# Tuning a minibinder against a Sutterella transposase-like protein

The target is the transposase IS200-like domain-containing protein from Sutterella.

Target sequence: MKDYDKRRHSVTKLCVHLVFTTKYRRKVMTPNILEEVRSLLTETAEKMGCTPMEVNGEADHVHVLLAFPPSLSVSSIVNALKTVSSRMIRSKYPNILHGGRTGLFWSRSYFAATAGGVTLDVLKQYVENQGTD

Starting binder: QIEIKVGNFTFKFVDDDDDNGKKKKYEIKILKSKRIEKNGLYIYTFKVAFKDDDDEEPFVFEIVFFEKIQ

A model of the two together, with the target as the first chain:
Amino acid sequence: MKDYDKRRHSVTKLCVHLVFTTKYRRKVMTPNILEEVRSLLTETAEKMGCTPMEVNGEADHVHVLLAFPPSLSVSSIVNALKTVSSRMIRSKYPNILHGGRTGLFWSRSYFAATAGGVTLDVLKQYVENQGTD
Amino acid sequence: QIEIKVGNFTFKFVDDDDDNGKKKKYEIKILKSKRIEKNGLYIYTFKVAFKDDDDEEPFVFEIVFFEKIQ
């Protein structure tokens, strides 16, 4: 049944909506910085084996929609996304927090919304069908 | 942390931002929910409001889920 297994190549992944806010909701992400943050989040998620479906934001927050394998916890995904993006942005823009004593870029809290039974195939079908509407 | 369930959907706010067990007040509300059918899917849209003690205005955003029609 080797060909049958390839037909079932649709890997079941879980989906999560994540929202991160900057510490104290500081409006520190200019359009250029936000674009760099979006790229870092996307790349980090892909390296972890996630599939970023939507990565958007404003000056004080980002909204990330991911499909992720069941082997990853949401908390581990959040930790990696925040750590890599914060480190890289603060290295490139060392004054972004302008005298901030704590040095935190992101709030340590986050919002997450999940759904049971949502798969990558269903998510892909939704994205493909939006153009016909 | 705060958790709300609507059917198969879980809405969660995880707060690691406390200071030595000092509590912060958080509000999460589902302002609107909608389900439509399209292309063999149920599509759920939720409008969510989040506010902590430090915010003057609620942070409002929309999220979308979908479910296969049997």

All structures and binding outcomes here are computed, not measured.

## D54E

The binder's Asp54 sits in a loop, making no lasting contact with the target. Does a longer acidic side chain matter?

Result: Predicted binding is essentially unchanged. Glu54 finds no regular partner either, so the starting binder remains the working design.

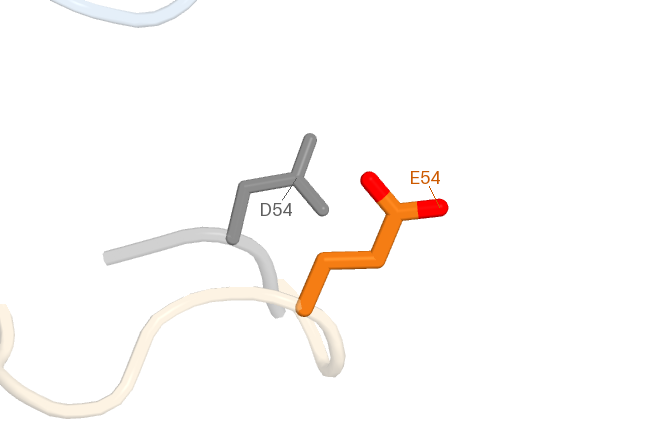
D54E, with the old side chain gray and the new one orange; target residues, otherwise blue, are too distant to appear. In every panel, a dashed line is a polar contact in that particular model; the text counts only contacts that most of the models share.

## Q1E, V14I and F66E

The binder's Gln1 is off the interface, Val14 pairs backbones with target Tyr110, and Phe66 rests against target Val122, Leu123 and Tyr126. What happens when all three change?

Result: The mutant ties in the prediction and is set aside. Glu1 stays free, Ile14 keeps the pairing, and Glu66 only grazes target Val122. The binder shifts and its Ile28 meets target Phe111, possibly offsetting the lost packing.

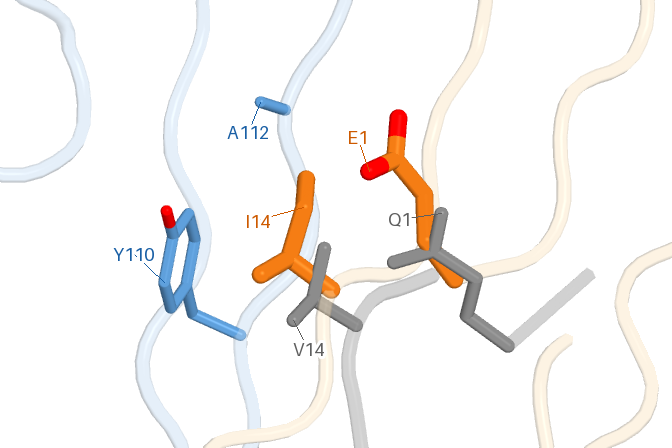
V14I and Q1E, with target Tyr110 and Ala112.

## I63V

Ile63, in the binder's fifth strand, leans on target His17. What does trimming one carbon do?

Result: The prediction hardly moves, and Ile63 stays. Valine still reaches target His17, which suggests the extra carbon adds little.

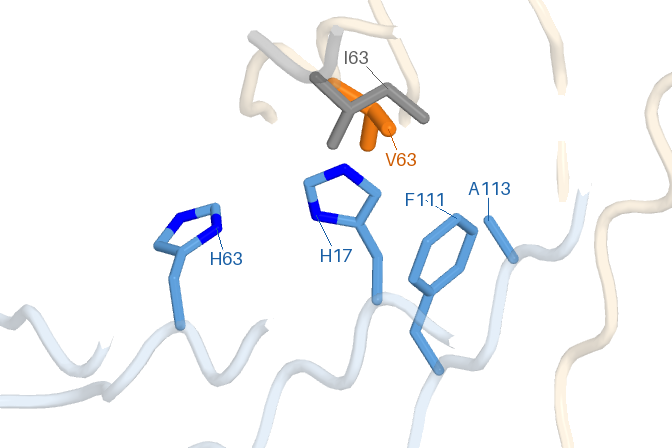
I63V, with target His17, His63, Phe111 and Ala113.

## F65L

On the same binder strand, Phe65 lies against target His17, Ala113, Thr114 and Ala115. How does leucine compare?

Result: The two are about even in the prediction, so Phe65 remains. Leu65 retains only target Ala113, and some packing on target Arg25 and Val122 disappears, while binder Phe61 picks up target His63. The contacts do not clearly explain the tie.

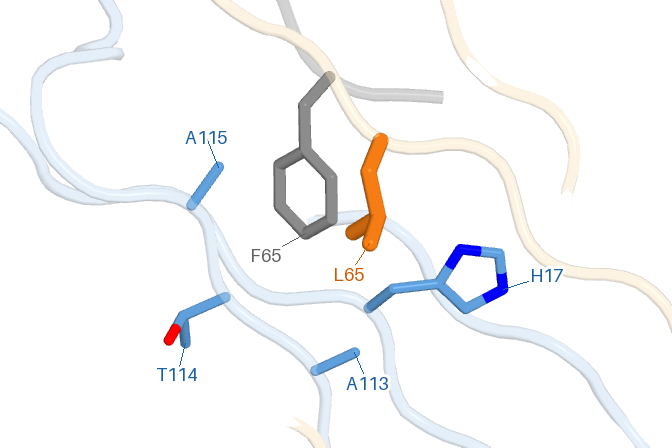
F65L, with target His17, Ala113, Thr114 and Ala115.

## F59L

The binder's Phe59, also in the fifth strand, touches target Val19, Arg25 and His61. How does leucine fare here?

Result: This mutant is predicted to bind better and becomes the working design. Leu59 keeps target Arg25 and His61 but leaves Val19, and binder Asp55 loses its salt bridge to Arg25. Since no contact is gained, the reason is uncertain; a smaller, more flexible side chain may simply fit more comfortably.

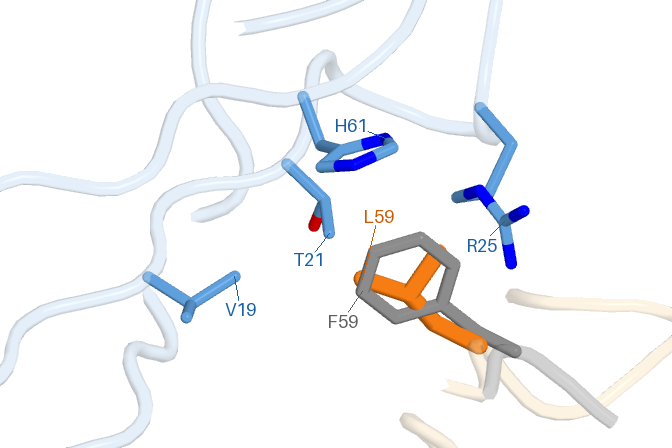
F59L, with target Val19, Thr21, Arg25 and His61.

## F13L

Phe13 belongs to the binder's second strand, which pairs with a target strand, and its ring rests on target Ser109. What if leucine replaces it?

Result: F13L comes out ahead in the prediction and is carried forward. Leu13 only brushes target Ser109 and Tyr110, while binder Asp55 regains its salt bridge to target Arg25. Perhaps the bulky ring is an awkward neighbor for a small polar serine.

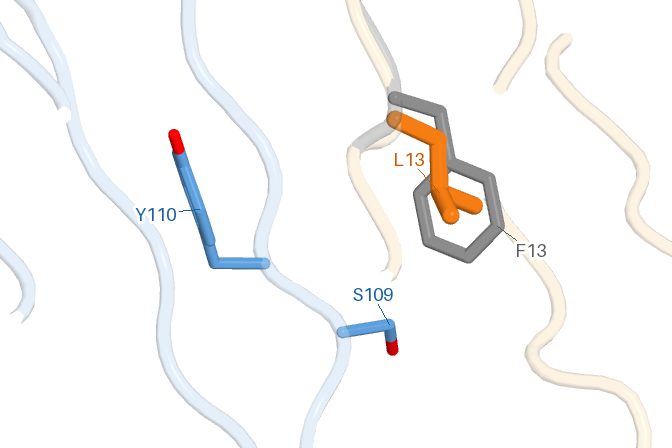
F13L, with target Ser109 and Tyr110.

## K12A, D16E and F50I

In the binder, Lys12 pairs backbones with target Ala112, loop residue Asp16 skims target Arg108, and fourth-strand Phe50 contacts target Val19, Thr21 and Phe111. What do these changes do together?

Result: The combination is expected to help, and all three join the working design. Glu16 forms a salt bridge with target Lys82 and a backbone hydrogen bond with Arg108, and lies against Tyr110. Ala12 preserves its pairing, while Ile50 keeps only target Phe111. The binder repositions, settling its Leu13 onto target Tyr110 and Phe111.

Glutamate's longer reach toward a positive charge is an appealing explanation, but no mutant separates it from the other changes.

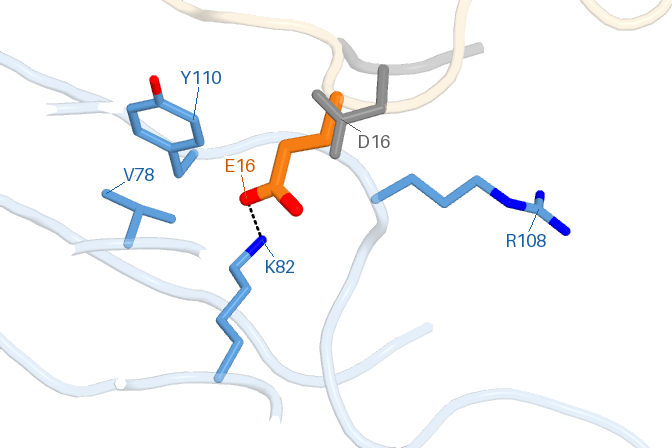
D16E, with target Val78, Lys82, Arg108 and Tyr110.

## F61S

The binder's fifth-strand Phe61 covers target Val19 and Phe111. What happens with a small polar residue there?

Result: Predicted binding holds steady, and the change is not adopted. Ser61 makes only glancing contact with target Val19 and His63. Binder Ile28 now reaches target Phe111, which may compensate for the missing ring.

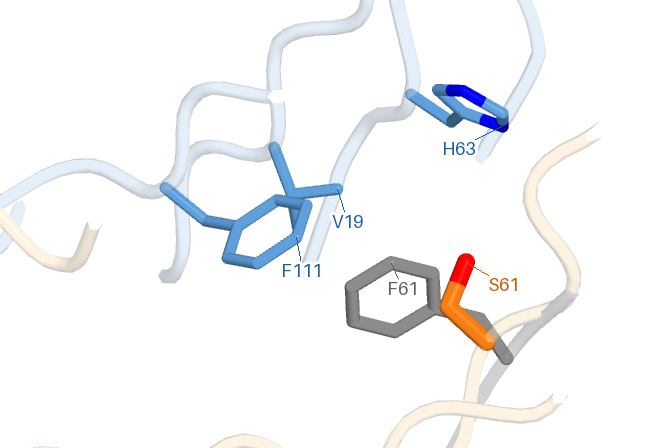
F61S, with target Val19, His63 and Phe111.

## L13E

Binder Leu13 now sits against target Tyr110 and Phe111. How does a charged side chain do in its place?

Result: The mutant is predicted to bind worse, so Leu13 stays. Glu13 leaves the rings to hydrogen-bond with target Ser109. Binder Asp52 loses its hydrogen bonds to target Ser107 and Ser109, and binder Asp54 loses a salt bridge it has by now formed with target Lys23. The new acid probably both sacrifices hydrophobic packing and competes with that acidic loop.

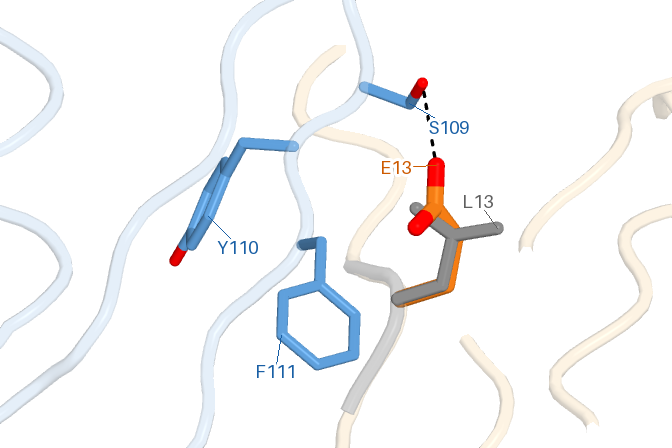
L13E, with target Ser109, Tyr110 and Phe111.

## F9I, D52N and F65Y

The binder's Phe9 touches target Ala115, its Asp52 hydrogen-bonds to target Ser107 and Ser109, and its Phe65 spans target His17 and Ala113 through Ala115. What is the effect of replacing all three?

Result: This set comes out behind in the prediction and is dropped. Ile9 only skims target Thr114 and Ala115, Asn52 bonds to target Thr21 and Ser109, and Tyr65 retains just Ala115. Binder Asn8 also stops packing against target Gly116. Looser packing at this end of the target strand may be responsible, though no single change can be blamed.

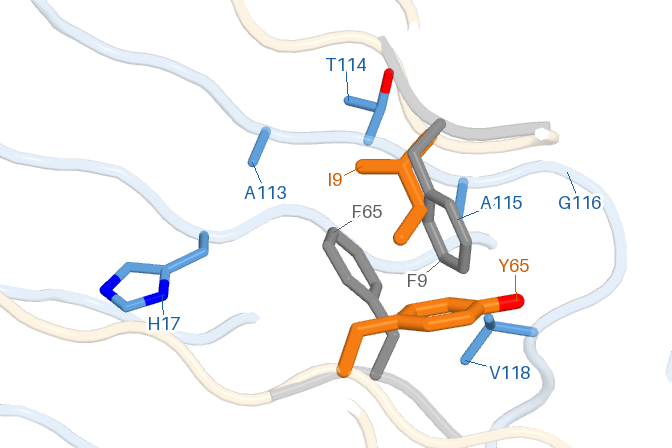
F65Y and F9I, with target His17, Ala113 through Gly116, and Val118.

## K68G

Lys68, late in the binder's fifth strand, has no consistent target partner in the working design. Does removing its side chain matter?

Result: The change is expected to be neutral and is not kept. Gly68 lightly touches target Val122, while packing on target Gly116 and the salt bridge to target Arg25 lapse. The lysine apparently contributes little.

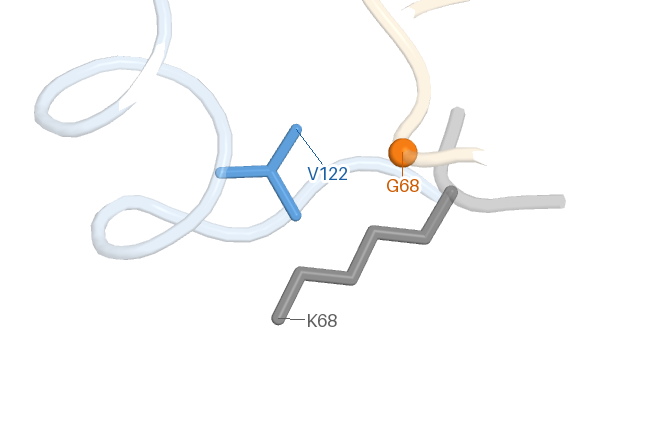
K68G, with target Val122.

## V14S

Binder Val14 both rests on target Tyr110 and hydrogen-bonds to its backbone. What does serine do here?

Result: The prediction is about the same, leaving Val14 in place. Ser14 maintains both interactions, although binder Glu16 loses packing against target Arg108. With isoleucine also tolerated in an earlier combination, this position seems to work mainly through its backbone.

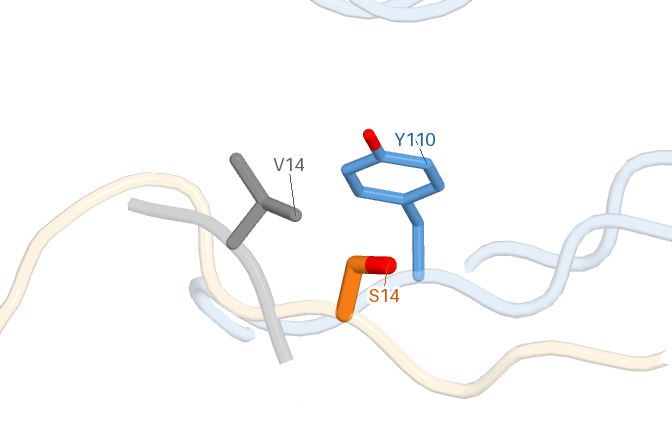
V14S, with target Tyr110.

## E3I, K24L and D54E

The binder's first-strand Glu3 and loop residue Lys24 make no sustained target contact, while its Asp54 salt-bridges to target Lys23 and touches Tyr24. How does the triple mutant compare?

Result: It draws level in the prediction, and the working design stands. Ile3 remains off the interface and Glu54 keeps both partners. Leu24 reaches target Arg108, but binder Asp17 loses its packing there and the salt bridge to target Arg25 breaks, so gains and losses may cancel.

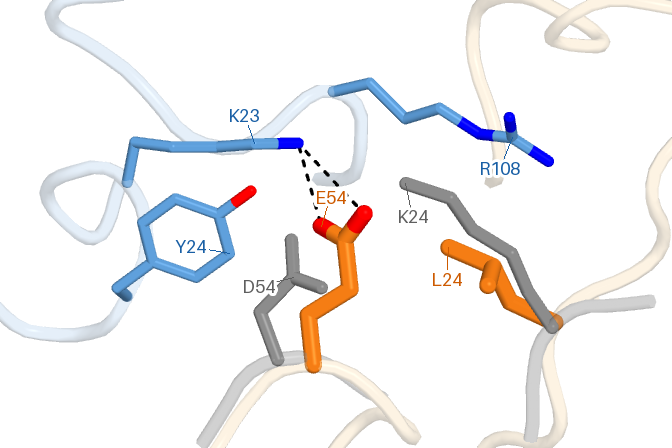
D54E and K24L, with target Lys23, Tyr24 and Arg108.

## D54N

Binder Asp54 pairs its negative charge with target Lys23, beside Tyr24. What if it becomes a neutral amide of similar size?

Result: No real difference is predicted, and Asp54 is retained. Asn54 still touches target Tyr24 and hydrogen-bonds to Lys23, plausibly standing in for the salt bridge. Elsewhere, binder Glu16 loses packing against target Lys82.

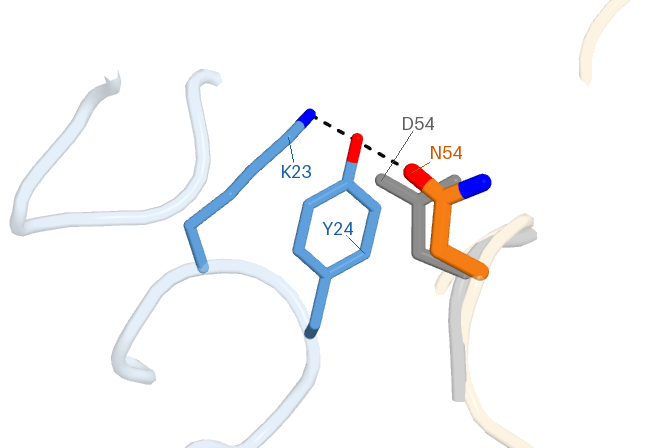
D54N, with target Lys23 and Tyr24.

## A12E

Ala12, in the binder's second strand, shares a backbone hydrogen bond with target Ala112. Does adding a negative charge alter things?

Result: The mutant is predicted to bind about as well, so Ala12 stays. Glu12 makes the same bond, though binder Asn8 loses packing on target Gly116. The backbone again appears to matter more than the side chain.

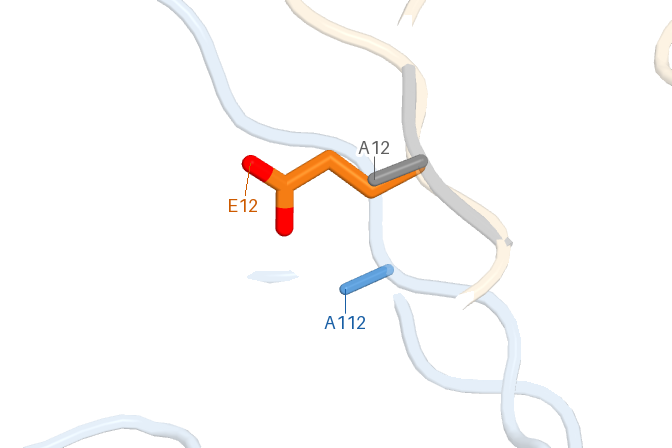
A12E, with target Ala112.

## D54M

The binder's Asp54 contacts target Lys23 and Tyr24. What happens when it turns hydrophobic?

Result: Methionine is expected neither to help nor to hurt, and is not carried forward. Met54 stays against target Tyr24 with no bond to Lys23, suggesting that this salt bridge is dispensable.

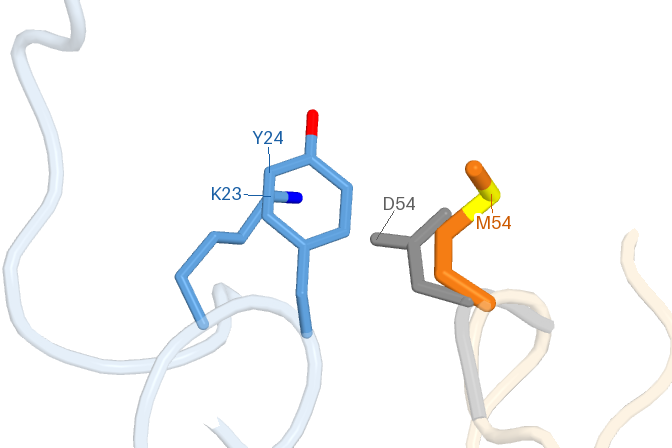
D54M, with target Lys23 and Tyr24.

## F11Y, A12R and I63Y

The binder's Phe11 nestles against target Phe111 and Ala113, its Ala12 pairs with target Ala112, and its Ile63 touches target His17 and Phe111. What comes of enlarging all three?

Result: The mutant is predicted to bind far worse and is discarded. The binder shifts, and Tyr11 and Arg12 have no stable hold on the target. Tyr63 contacts target His17, Phe111 and Ala113 and hydrogen-bonds to the Thr114 backbone, but binder Leu13 loses target Phe111. The added bulk may pry the paired strands apart, although each change's share is unknown.

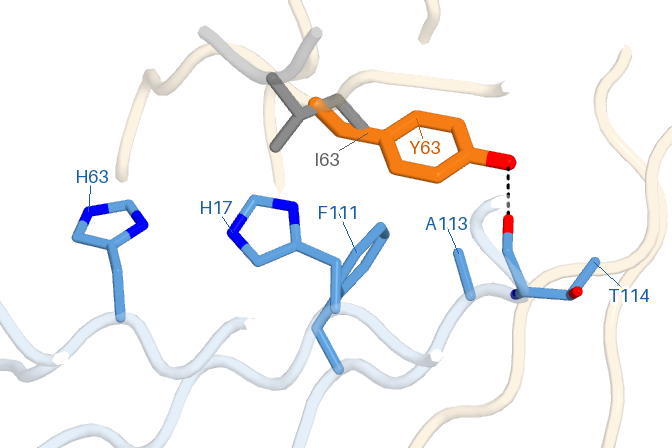
I63Y, with target His17, His63, Phe111, Ala113 and Thr114.

## L59W

Binder Leu59 fits against target Arg25 and His61. How does tryptophan, the largest side chain, compare?

Result: It comes out far behind in the prediction, and Leu59 stays. Trp59 adds target Val19 and Thr21, but the binder moves, and its Glu16 loses both the salt bridge to target Lys82 and the backbone bond to Arg108. As leucine also outperforms phenylalanine here, a large ring probably keeps the rest of the binder from seating well.

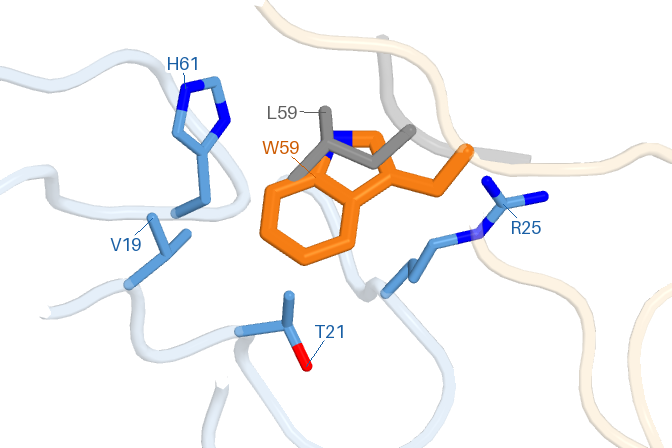
L59W, with target Val19, Thr21, Arg25 and His61.

## The resulting design

The best design carries K12A, F13L, D16E, F50I and F59L. It is predicted to bind far better than the starting binder, and its interface is modelled with confidence.

Final binder: QIEIKVGNFTFALVDEDDDNGKKKKYEIKILKSKRIEKNGLYIYTFKVAIKDDDDEEPLVFEIVFFEKIQ

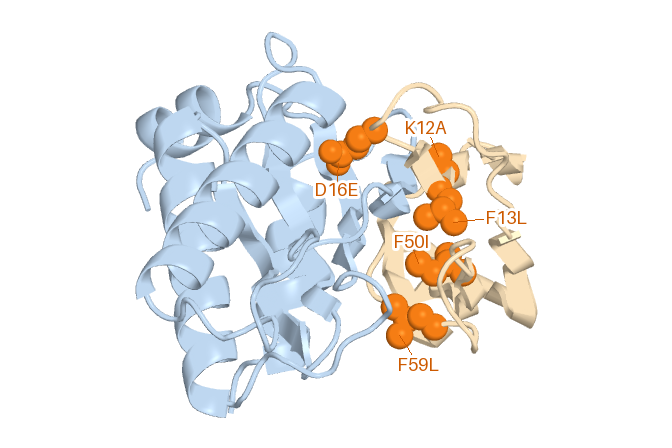
The final complex, with the target pale blue, the binder pale orange and the changed side chains as orange spheres.

## What this target wants

The predictions favor a binder that lays a strand alongside the target's own. Binder residues 8, 10, 12, 14 and 16 make backbone hydrogen bonds with target Gly116, Thr114, Ala112, Tyr110 and Arg108, respectively. Positions 12 and 14 accept some variety while that pairing survives. Glutamate at 16 also reaches target Lys82, though its predicted benefit is seen only together with K12A and F50I.

Beside this pairing, the favored design offers hydrophobic side chains. Binder Phe11, Leu13, Val48, Ile50, Phe61 and Ile63 gather around target Phe111, while binder Phe9 and Phe65 cover target Ala115. Leucine is the best of the residues tried at both 13 and 59, and smaller residues are individually tolerated at 61, 63 and 65. Acidic binder loops meet target Lys23, Arg25 and Arg108, although the charge at binder position 54 appears optional.

The predictions argue against glutamate at binder position 13 and large rings at 59. They also suggest caution with tyrosine at 11, 63 or 65, which appears only in combinations that fall behind. Above all, they favor side chains that leave the strand pairing intact over ones that gain local contacts at its expense.